# Tuning an antibody against a molybdopterin synthase sulfur carrier

The target is the sulfur carrier subunit of molybdopterin synthase from Candidatus Hadarchaeia. The site spans several strands, their neighboring loops and the glycine-rich C-terminal tail.

Target sequence: MKIKVTFYTRLKEFTGEAQTTVELEENGTVLDLMKKLAEKYGKPFEEYVLDPNQGIKPYIKVVAKAPATGEKLKDGSSVSILLDTDAFLKGRKEVEIYPIIGGG

Starting antibody Fv: VH: EVQLQQSGPELVKPGASVKISCKASGYTFTIYNMNWMKQSPEKSLEWIGEIDPITGKTTDNQKFKAKATLTVDKSSSTAYMQLKSLTSEDSAVYYCARYDLLYWGQGTSVTVSS VL: DIVLTQSPASLAVSLGQRATISCRASESLHDEDFNLLQWYQQKPGQPPKVLIYAAFLLISGVPARFSGSGSGTDFSLNIHPVEEDDIAMYFCQQSRDFPLTFGGGTKLEIK

Modelled complex:
């Protein structure tokens, strides 16, 4: 499956581009997506988004653009859904990746 | 499955100390800072502080700096909060939660009675 | 400290109608591209459960009838349609600055 990925804020400094497309297996997860992106963009990107113990850094948020199947607002408007590391990307066409770093 | 399991209820006398535990499972303990919150029956939630499980370094709410001490034991994937010099104002439910605040412990009730 | 003021303190809504809960911050919660405000639901005897992250991001598994809006200092949580399972306390919380702070809460009841 093909996933369109949009990068926000400092991620664009590591990628040099605002958007890309990644091919995943049909059972690909958010973590699988991040690993593919790390292969594409190299070490500086990898170190910013992944932990050496193979998790996504807590401040990295992966957001699906709704609706996926069954995820509709009553009024039909779009919903942005924050995905967990192990979430399957089946049925998604687009994701956005944000570094969201608060006071903590 | 991510789980934060807190120690059981505490009934203590004024002036005593209590140490609450928060055992993490289902994720790599060292990736996320651990947060602690206080909820009094008629008050909003209050943030006590957070601890970095790798370094043991804390960021503390100044309101609780003299009251609460945060520690971790990496080998058991457990965070601790010690509350000292307890008064009736410390009677509350205390929560641990991960940095992303998506996962909270079940809460630990502390009752300080004379 | 950033003060969060919720209104109303208590809200009674008929099933199927819209509930709107406001949260006003004493300082802007905007940081880069985001407003660092979360919304929580808490039922009696349970820990808070996050519904909305960064003002408008719906947490996976939360029903789409929950939505967040607002920016800067003024934020809203909307529930439409209200269902019986929505009877709870609702809190806003900011993560722009330490100390992290919470709103005073809003109790939602069904008429």
């Amino acid at each position: 499956m093909k996933i369109k990925v949009t990068f926000y804020t400092r991620l664009k400094e590591f990628t040099g581009e605002a958007q890309t497309t990644v091919e995943l297996e049909e059972n690909g997860t958010v973590l699988d997506l991040m690993k593919k992106l790390a292969e594409k963009y190299g070490k500086p990107f990898e170190e910013y988004v992944l932990d050496p113990n193979q998790g996504i850094k807590p401040y990295i948020k992966v957001v699906a653009k709704a609706p996926a199947t069954g995820e509709k607002l009553k009024d039909g408007s779009s919903v942005s859904i924050l995905l967990d590391t192990d979430a399957f990307l089946k049925g998604r066409k687009e994701v956005e990746i944000y570094p969201i770093i608060g006071g903590g | 499955e991510v789980q934060l399991q807190q120690s059981g209820p505490e009934l203590v006398k004024p002036g005593a100390s209590v140490k609450i535990s928060c055992k993490a499972s289902g994720y790599t303990f060292t990736i996320y800072n651990m947060n602690w919150m206080k909820q009094s029956p008629e008050k909003s939630l209050e943030w006590i502080g957070e601890i970095d499980p790798i370094t043991g370094k804390t960021t503390d709410n100044q309101k609780f700096k003299a009251k609460a001490t945060l520690t971790v034991d990496k080998s058991s994937s457990t965070a601790y909060m010690q509350l000292k010099s307890l008064t009736s104002e410390d009677s509350a439910v205390y929560y641990c939660a991960r940095y992303d605040l998506l996962y909270w412990g079940q809460g630990t009730s502390v009752t300080v009675s004379s | 400290d950033i003060v969060l003021t919720q209104s109303p303190a208590s809200l009674a809504v008929s099933l199927g109608q819209r509930a709107t809960i406001s949260c006003r911050a004493s300082e802007s919660l905007h940081d880069e591209d985001f407003n660092l405000l979360q919304w929580y639901q808490q039922k009696p005897g349970q820990p808070p459960k996050v519904l909305i992250y960064a003002a408008f991001l719906l947490i996976s598994g939360v029903p789409a009838r929950f939505s967040g809006s607002g920016s800067g200092t003024d934020f809203s949580l909307n529930i439409h349609p209200v269902e019986e399972d929505d009877i709870a306390m609702y809190f806003c919380q900011q993560s722009r600055d330490f100390p992290l702070t919470f709103g005073g809460g809003t109790k939602l009841e069904i008429k």

Antibody residues carry H: or L: for the heavy or light chain, each numbered sequentially, and target residues have no prefix. All structures and binding effects here are computed, and none has been tested experimentally. Each design builds on, and is compared with, the best so far, called the reference.

## Design 1

L:aspartate 31 to tyrosine and L:phenylalanine 34 to leucine both alter CDR-L1. L:Asp31 grazes Ile101, while L:Phe34 rests against Tyr98 and Ile100.

The pair is predicted to be very harmful and is dropped. No reliable pose emerges, so contacts cannot explain the result or separate the substitutions.

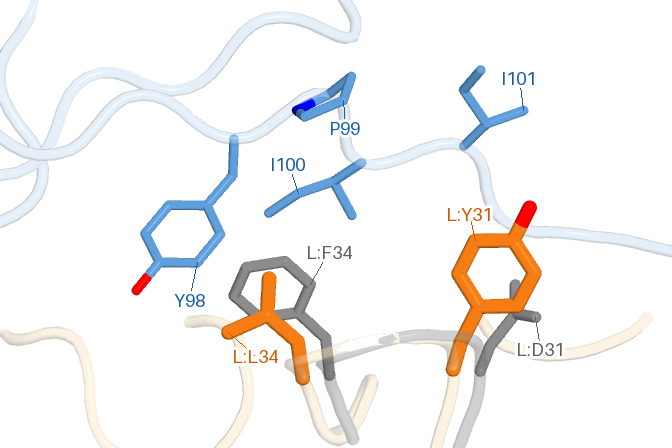
L:aspartate 31 to tyrosine and L:phenylalanine 34 to leucine, with old side chains gray, new ones orange, and target Tyr98 through Ile101 blue. Throughout, dashed lines are the polar contacts of just the one model drawn; some don't hold up in repeat predictions, and the text doesn't count them.

## Design 2

L:leucine 36 to valine shortens a CDR-L1 side chain that brushes Ile100, Ile101 and Gly102.

This ranks lower, so leucine stays. Valine makes no lasting target contact, suggesting that even leucine's light touch on the tail is useful.

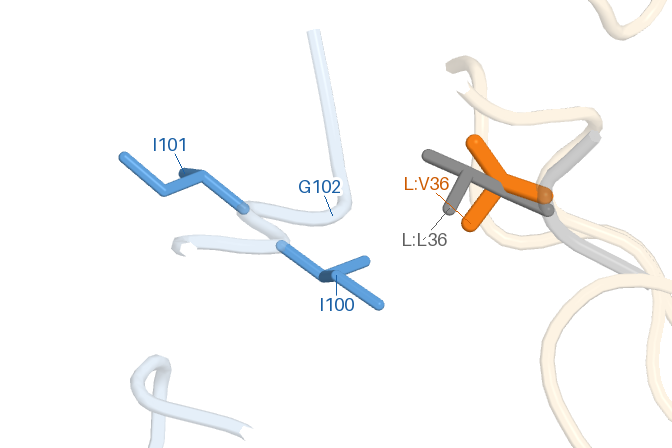
L:leucine 36 to valine beside Ile100, Ile101 and Gly102.

## Design 3

H:threonine 28 to glycine in CDR-H1 accompanies L:aspartate 33 to leucine in CDR-L1. The threonine contacts Asn53, and the aspartate contacts Thr9.

The combination is computed to be favorable and becomes the reference. H:Gly28 lets go of the target, while L:Leu33 meets Tyr8, Thr9 and Tyr98. A hydrophobic side chain plausibly suits those rings better than a carboxylate, though the glycine may also contribute.

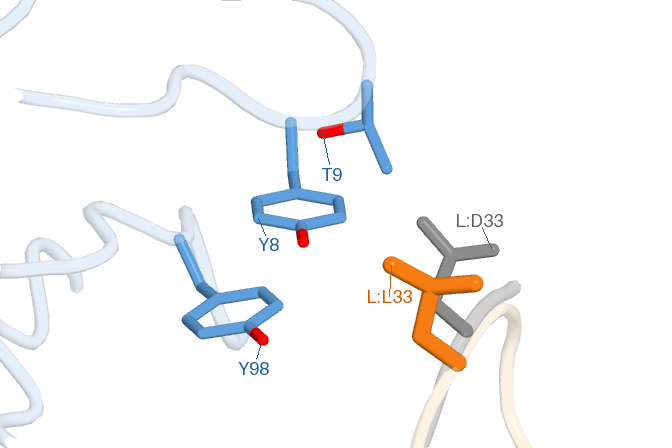
L:aspartate 33 to leucine with Tyr8, Thr9 and Tyr98.

## Design 4

L:aspartate 31 to histidine replaces the CDR-L1 residue that skims Ile101.

It is predicted to be harmless but no improvement, and the reference stands. Histidine hydrogen-bonds to the Ile101 backbone, a gain perhaps offset by the cost of displacing water.

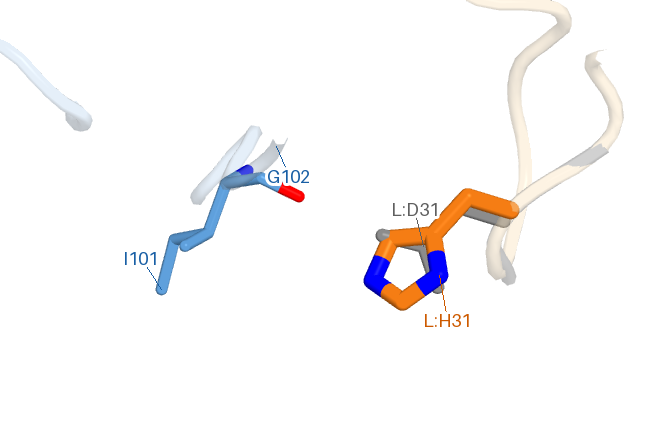
L:aspartate 31 to histidine near Ile101 and Gly102.

## Design 5

L:phenylalanine 98 to tyrosine adds a hydroxyl to a CDR-L3 ring lying against Gly103.

The design ranks about level with the reference and is not adopted. Tyrosine makes the same contact, so its hydroxyl appears to add little.

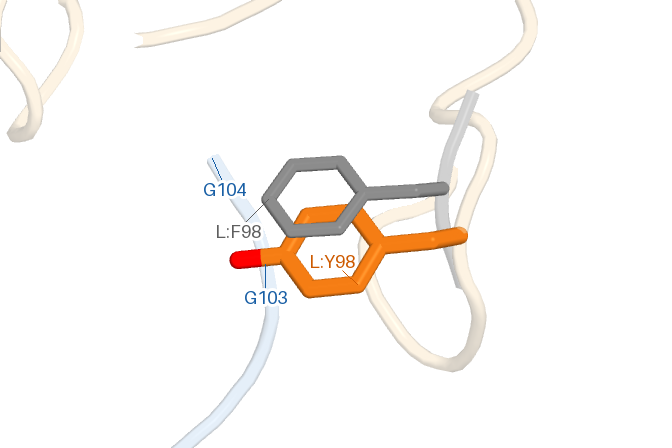
L:phenylalanine 98 to tyrosine beside Gly103 and Gly104.

## Design 6

In CDR-L2, L:leucine 57 to methionine changes a residue that sits against Val63.

The substitution is computed to be unfavorable, and leucine remains. Methionine keeps Val63 and reaches Tyr98, but L:Leu33 loses its own contact with that ring. The longer side chain may be competing for the same surface.

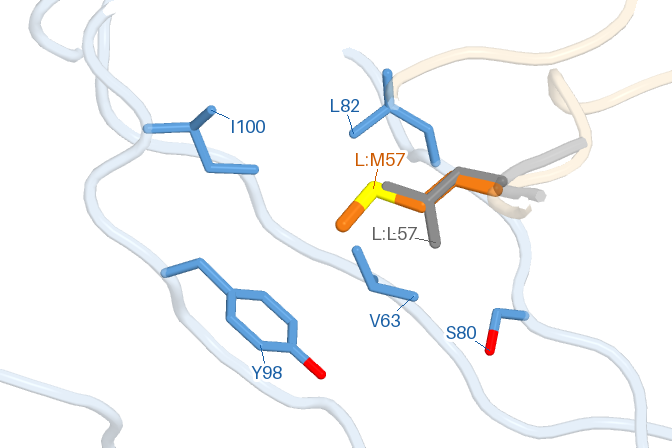
L:leucine 57 to methionine among Val63, Ser80, Leu82, Tyr98 and Ile100.

## Design 7

H:tyrosine 32 to phenylalanine in CDR-H1 comes with H:tyrosine 99 to tryptophan in CDR-H3. Both tyrosines lean on Pro58.

This design ranks far lower and is discarded. The pose shifts, placing H:Phe32 against Tyr48 and H:Trp99 against Tyr59, Pro99 and Ile101. H:Ile31 leaves Pro58, L:Tyr53 leaves Ile100, and L:Ser60 loses its backbone hydrogen bond to Leu82. The new aromatic contacts apparently cannot repay that disruption.

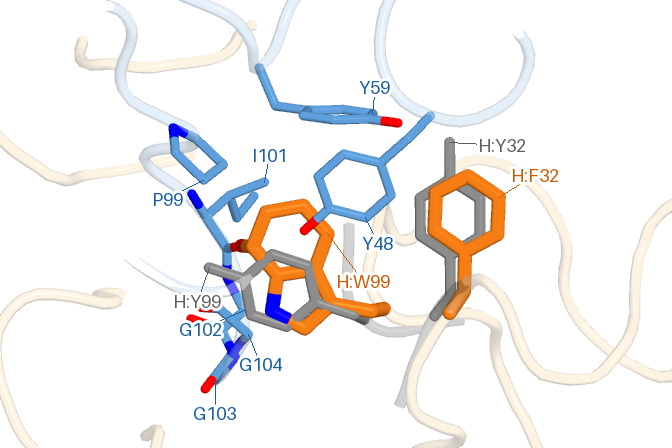
H:tyrosine 32 to phenylalanine and H:tyrosine 99 to tryptophan near Tyr48, Tyr59, Pro99 and Ile101, with the old binder overlaid on the new pose.

## Design 8

H:phenylalanine 29 to valine in CDR-H1 is paired with L:serine 60 to isoleucine in CDR-L2. The phenylalanine has no consistent target contact, and the serine's backbone hydrogen-bonds to that of Leu82.

Together they are predicted to be helpful, and both carry forward. L:Ile60 preserves the bond and adds packing against Ile81, while H:Val29 stays off the target. Extra hydrophobic contact is a likely reason, although an indirect effect of the valine cannot be excluded.

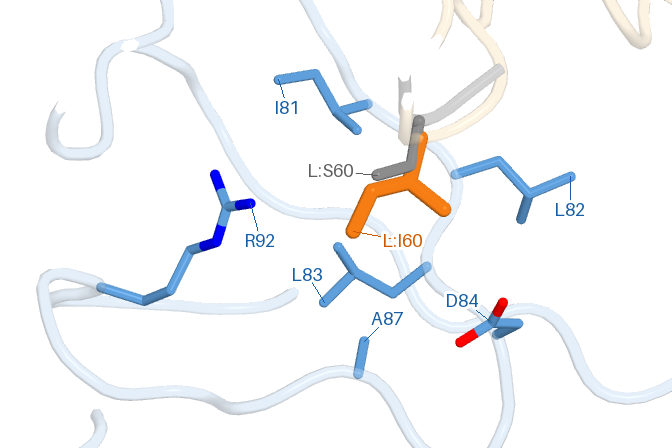
L:serine 60 to isoleucine alongside Ile81, Leu82 and Leu83.

## Design 9

L:phenylalanine 98 to arginine puts a flexible, charged side chain where the CDR-L3 ring meets Gly103.

It ranks higher, giving a new reference. Arginine hydrogen-bonds to the Gly102 backbone. H:Tyr99 gains a bond to that backbone too and contacts Gly104, while H:Ile31 picks up Gly55. L:Ser95 and L:Arg96 lose their backbone-to-backbone bonds with Gly103. Glycines leave their carbonyls accessible, which probably suits arginine's far-reaching donors better than either aromatic ring.

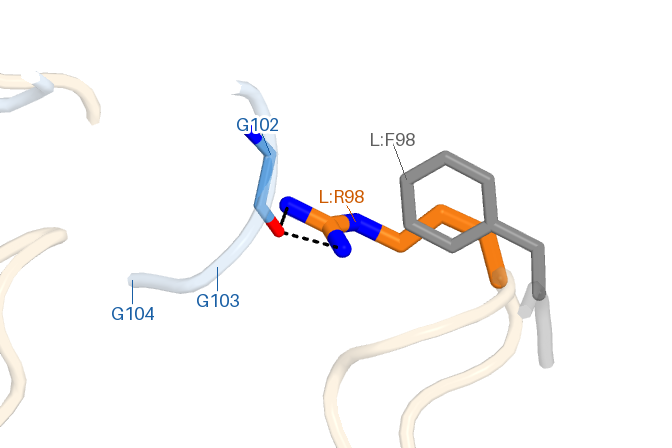
L:phenylalanine 98 to arginine with Gly102, Gly103 and Gly104.

## Design 10

H:tyrosine 99 to histidine joins L:phenylalanine 34 to leucine. The tyrosine touches Pro58 and both packs against and hydrogen-bonds to Gly102 and Gly104. The phenylalanine covers Tyr98 and Ile100.

The result is computed to be strongly unfavorable, so neither is kept. H:His99 only grazes Pro58, although L:Leu34 retains both partners. H:Ile31 loses Pro58, and L:Tyr53 loses its packing and hydrogen bond with Gly103. A loosened hold on the tail is plausible, with either substitution potentially responsible.

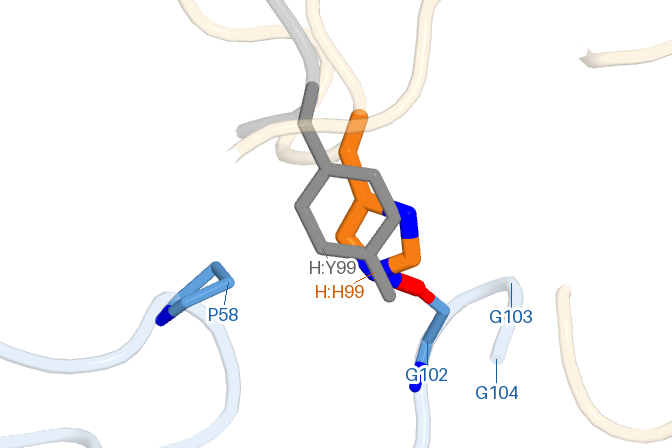
H:tyrosine 99 to histidine near Pro58 and Gly102 through Gly104.

## Design 11

The substitutions are L:leucine 33 to phenylalanine, at the Tyr8, Thr9 and Tyr98 patch, and L:phenylalanine 56 to threonine, where CDR-L2 rests on Ser80.

They rank far lower and are set aside. L:Phe33 keeps the same partners, but L:Thr56 scarcely reaches Ser80. L:Tyr53 and L:Ser95 also lose hydrogen bonds to Gly103. Added bulk at one position or lost packing at the other may unsettle the tail.

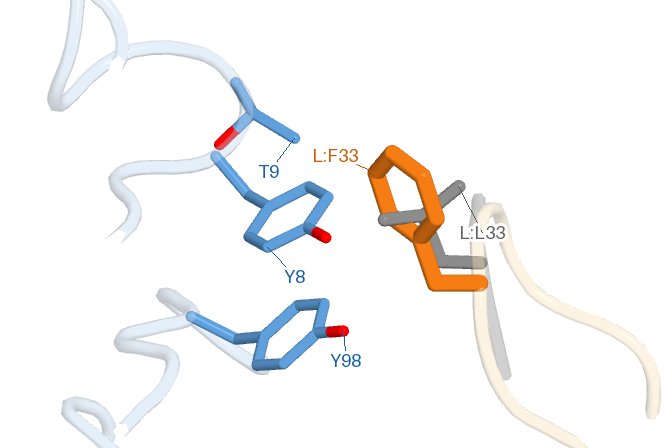
L:leucine 33 to phenylalanine beside Tyr8, Thr9 and Tyr98.

## Design 12

CDR-H1 receives H:threonine 30 to glutamate and H:tyrosine 32 to glutamine. The threonine hydrogen-bonds to Asn53, and the tyrosine lies against Pro58.

The pair is predicted to be harmful, leaving the reference unchanged. In a shifted pose, H:Glu30 merely brushes Asp51, while H:Gln32 still contacts Pro58. H:Asp100 gains a salt bridge to Lys61, but H:Ile31 loses Gly55 and Pro58, and H:Tyr99 loses its Gly102 bond. Repulsion from Asp51 and removal of the ring could both matter.

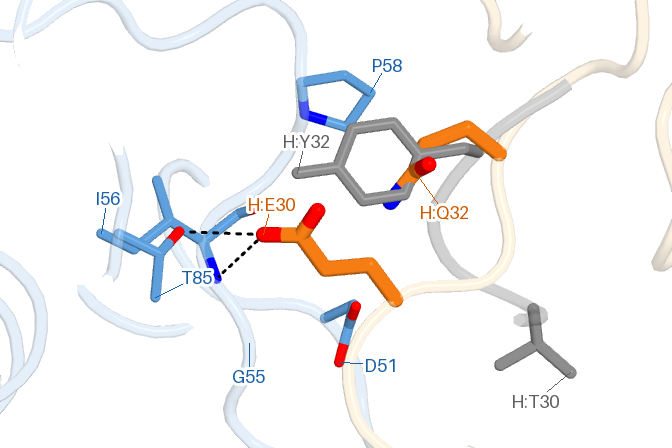
H:threonine 30 to glutamate and H:tyrosine 32 to glutamine near Asp51, Gly55 and Pro58, with the old binder overlaid on the new pose.

## Design 13

L:phenylalanine 34 to methionine swaps the ring on Tyr98 and Ile100 for a flexible chain.

This is computed to be highly unfavorable, so phenylalanine stays. Methionine touches the same residues, yet H:Tyr99 loses its Gly102 bond and L:Tyr53 releases Gly103. The rigid ring may position the tail for those partners, which would also fit the poor predictions for both designs containing L:Leu34.

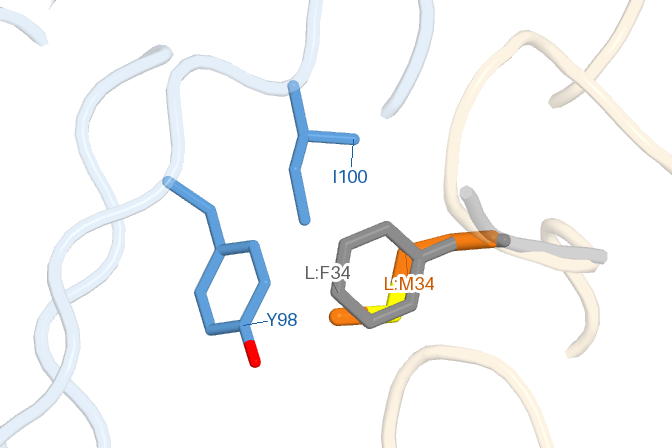
L:phenylalanine 34 to methionine against Tyr98 and Ile100.

## Design 14

L:phenylalanine 56 to isoleucine and L:isoleucine 60 to glutamate both change CDR-L2. L:Phe56 contacts Ser80, while L:Ile60 touches Ile81 and Leu83 and bonds to the Leu82 backbone.

The design ranks lower and is not retained. L:Glu60 preserves those contacts, but L:Ile56 hardly meets Ser80. CDR-L3 gains hydrogen bonds to Gly103 as H:Tyr99 and L:Tyr53 lose theirs to Gly102 and Gly103, respectively. The cost may come from the missing ring, a charge beside hydrophobic residues, or both.

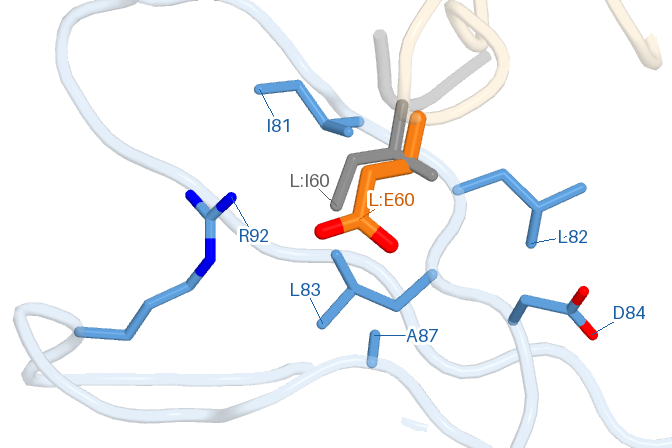
L:isoleucine 60 to glutamate alongside Ile81, Leu82 and Leu83.

## Design 15

H:tyrosine 32 to lysine replaces a CDR-H1 ring resting on Pro58.

Lysine is predicted to be harmful and is rejected. It still touches Pro58, and new contacts include a salt bridge between H:Asp100 and Lys61. However, H:Ile31 loses Gly55, and H:Tyr99 loses its Gly102 bond and Gly104 packing. Tyrosine probably helps hold these neighbors in place.

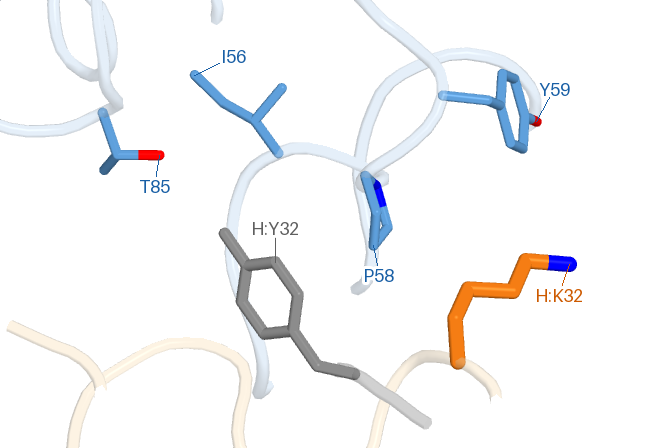
H:tyrosine 32 to lysine near Ile56, Pro58, Tyr59 and Thr85.

## What this target wants from a binder

Design 9 is the best overall and ranks far higher than the start in the predictions. It carries H:Gly28, H:Val29, L:Leu33, L:Ile60 and L:Arg98.

Final sequence: VH: EVQLQQSGPELVKPGASVKISCKASGYGVTIYNMNWMKQSPEKSLEWIGEIDPITGKTTDNQKFKAKATLTVDKSSSTAYMQLKSLTSEDSAVYYCARYDLLYWGQGTSVTVSS VL: DIVLTQSPASLAVSLGQRATISCRASESLHDELFNLLQWYQQKPGQPPKVLIYAAFLLIIGVPARFSGSGSGTDFSLNIHPVEEDDIAMYFCQQSRDRPLTFGGGTKLEIK

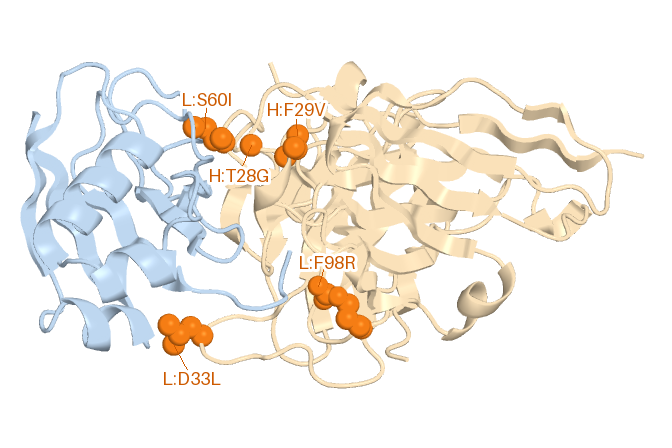
The final complex, with the target pale blue, the binder pale orange and side chains that differ from the start as orange spheres.

Along the strand from Ser80 to Leu82, the predictions favor backbone pairing through L:Leu58 and L:Ile60, flanked by hydrophobic side chains including L:Phe56 and L:Leu57. Around Tyr98 they favor leucine at L:33 and, most clearly, phenylalanine at L:34. The evidence for L:33, L:56 and L:60 comes only from paired substitutions.

At the glycine tail, the models prefer side chains that can hydrogen-bond to exposed backbone: L:Arg98, H:Tyr99 and the framework residue L:Tyr53. Around Pro58, they favor keeping H:Ile31 and the tyrosines at H:32 and H:99.

The predictions argue against replacing the rings at L:34 and H:32 with flexible chains, shortening L:Leu36, or lengthening L:Leu57. A substitution can keep its local contacts and still weaken predicted binding, often alongside lost hydrogen bonds to the tail.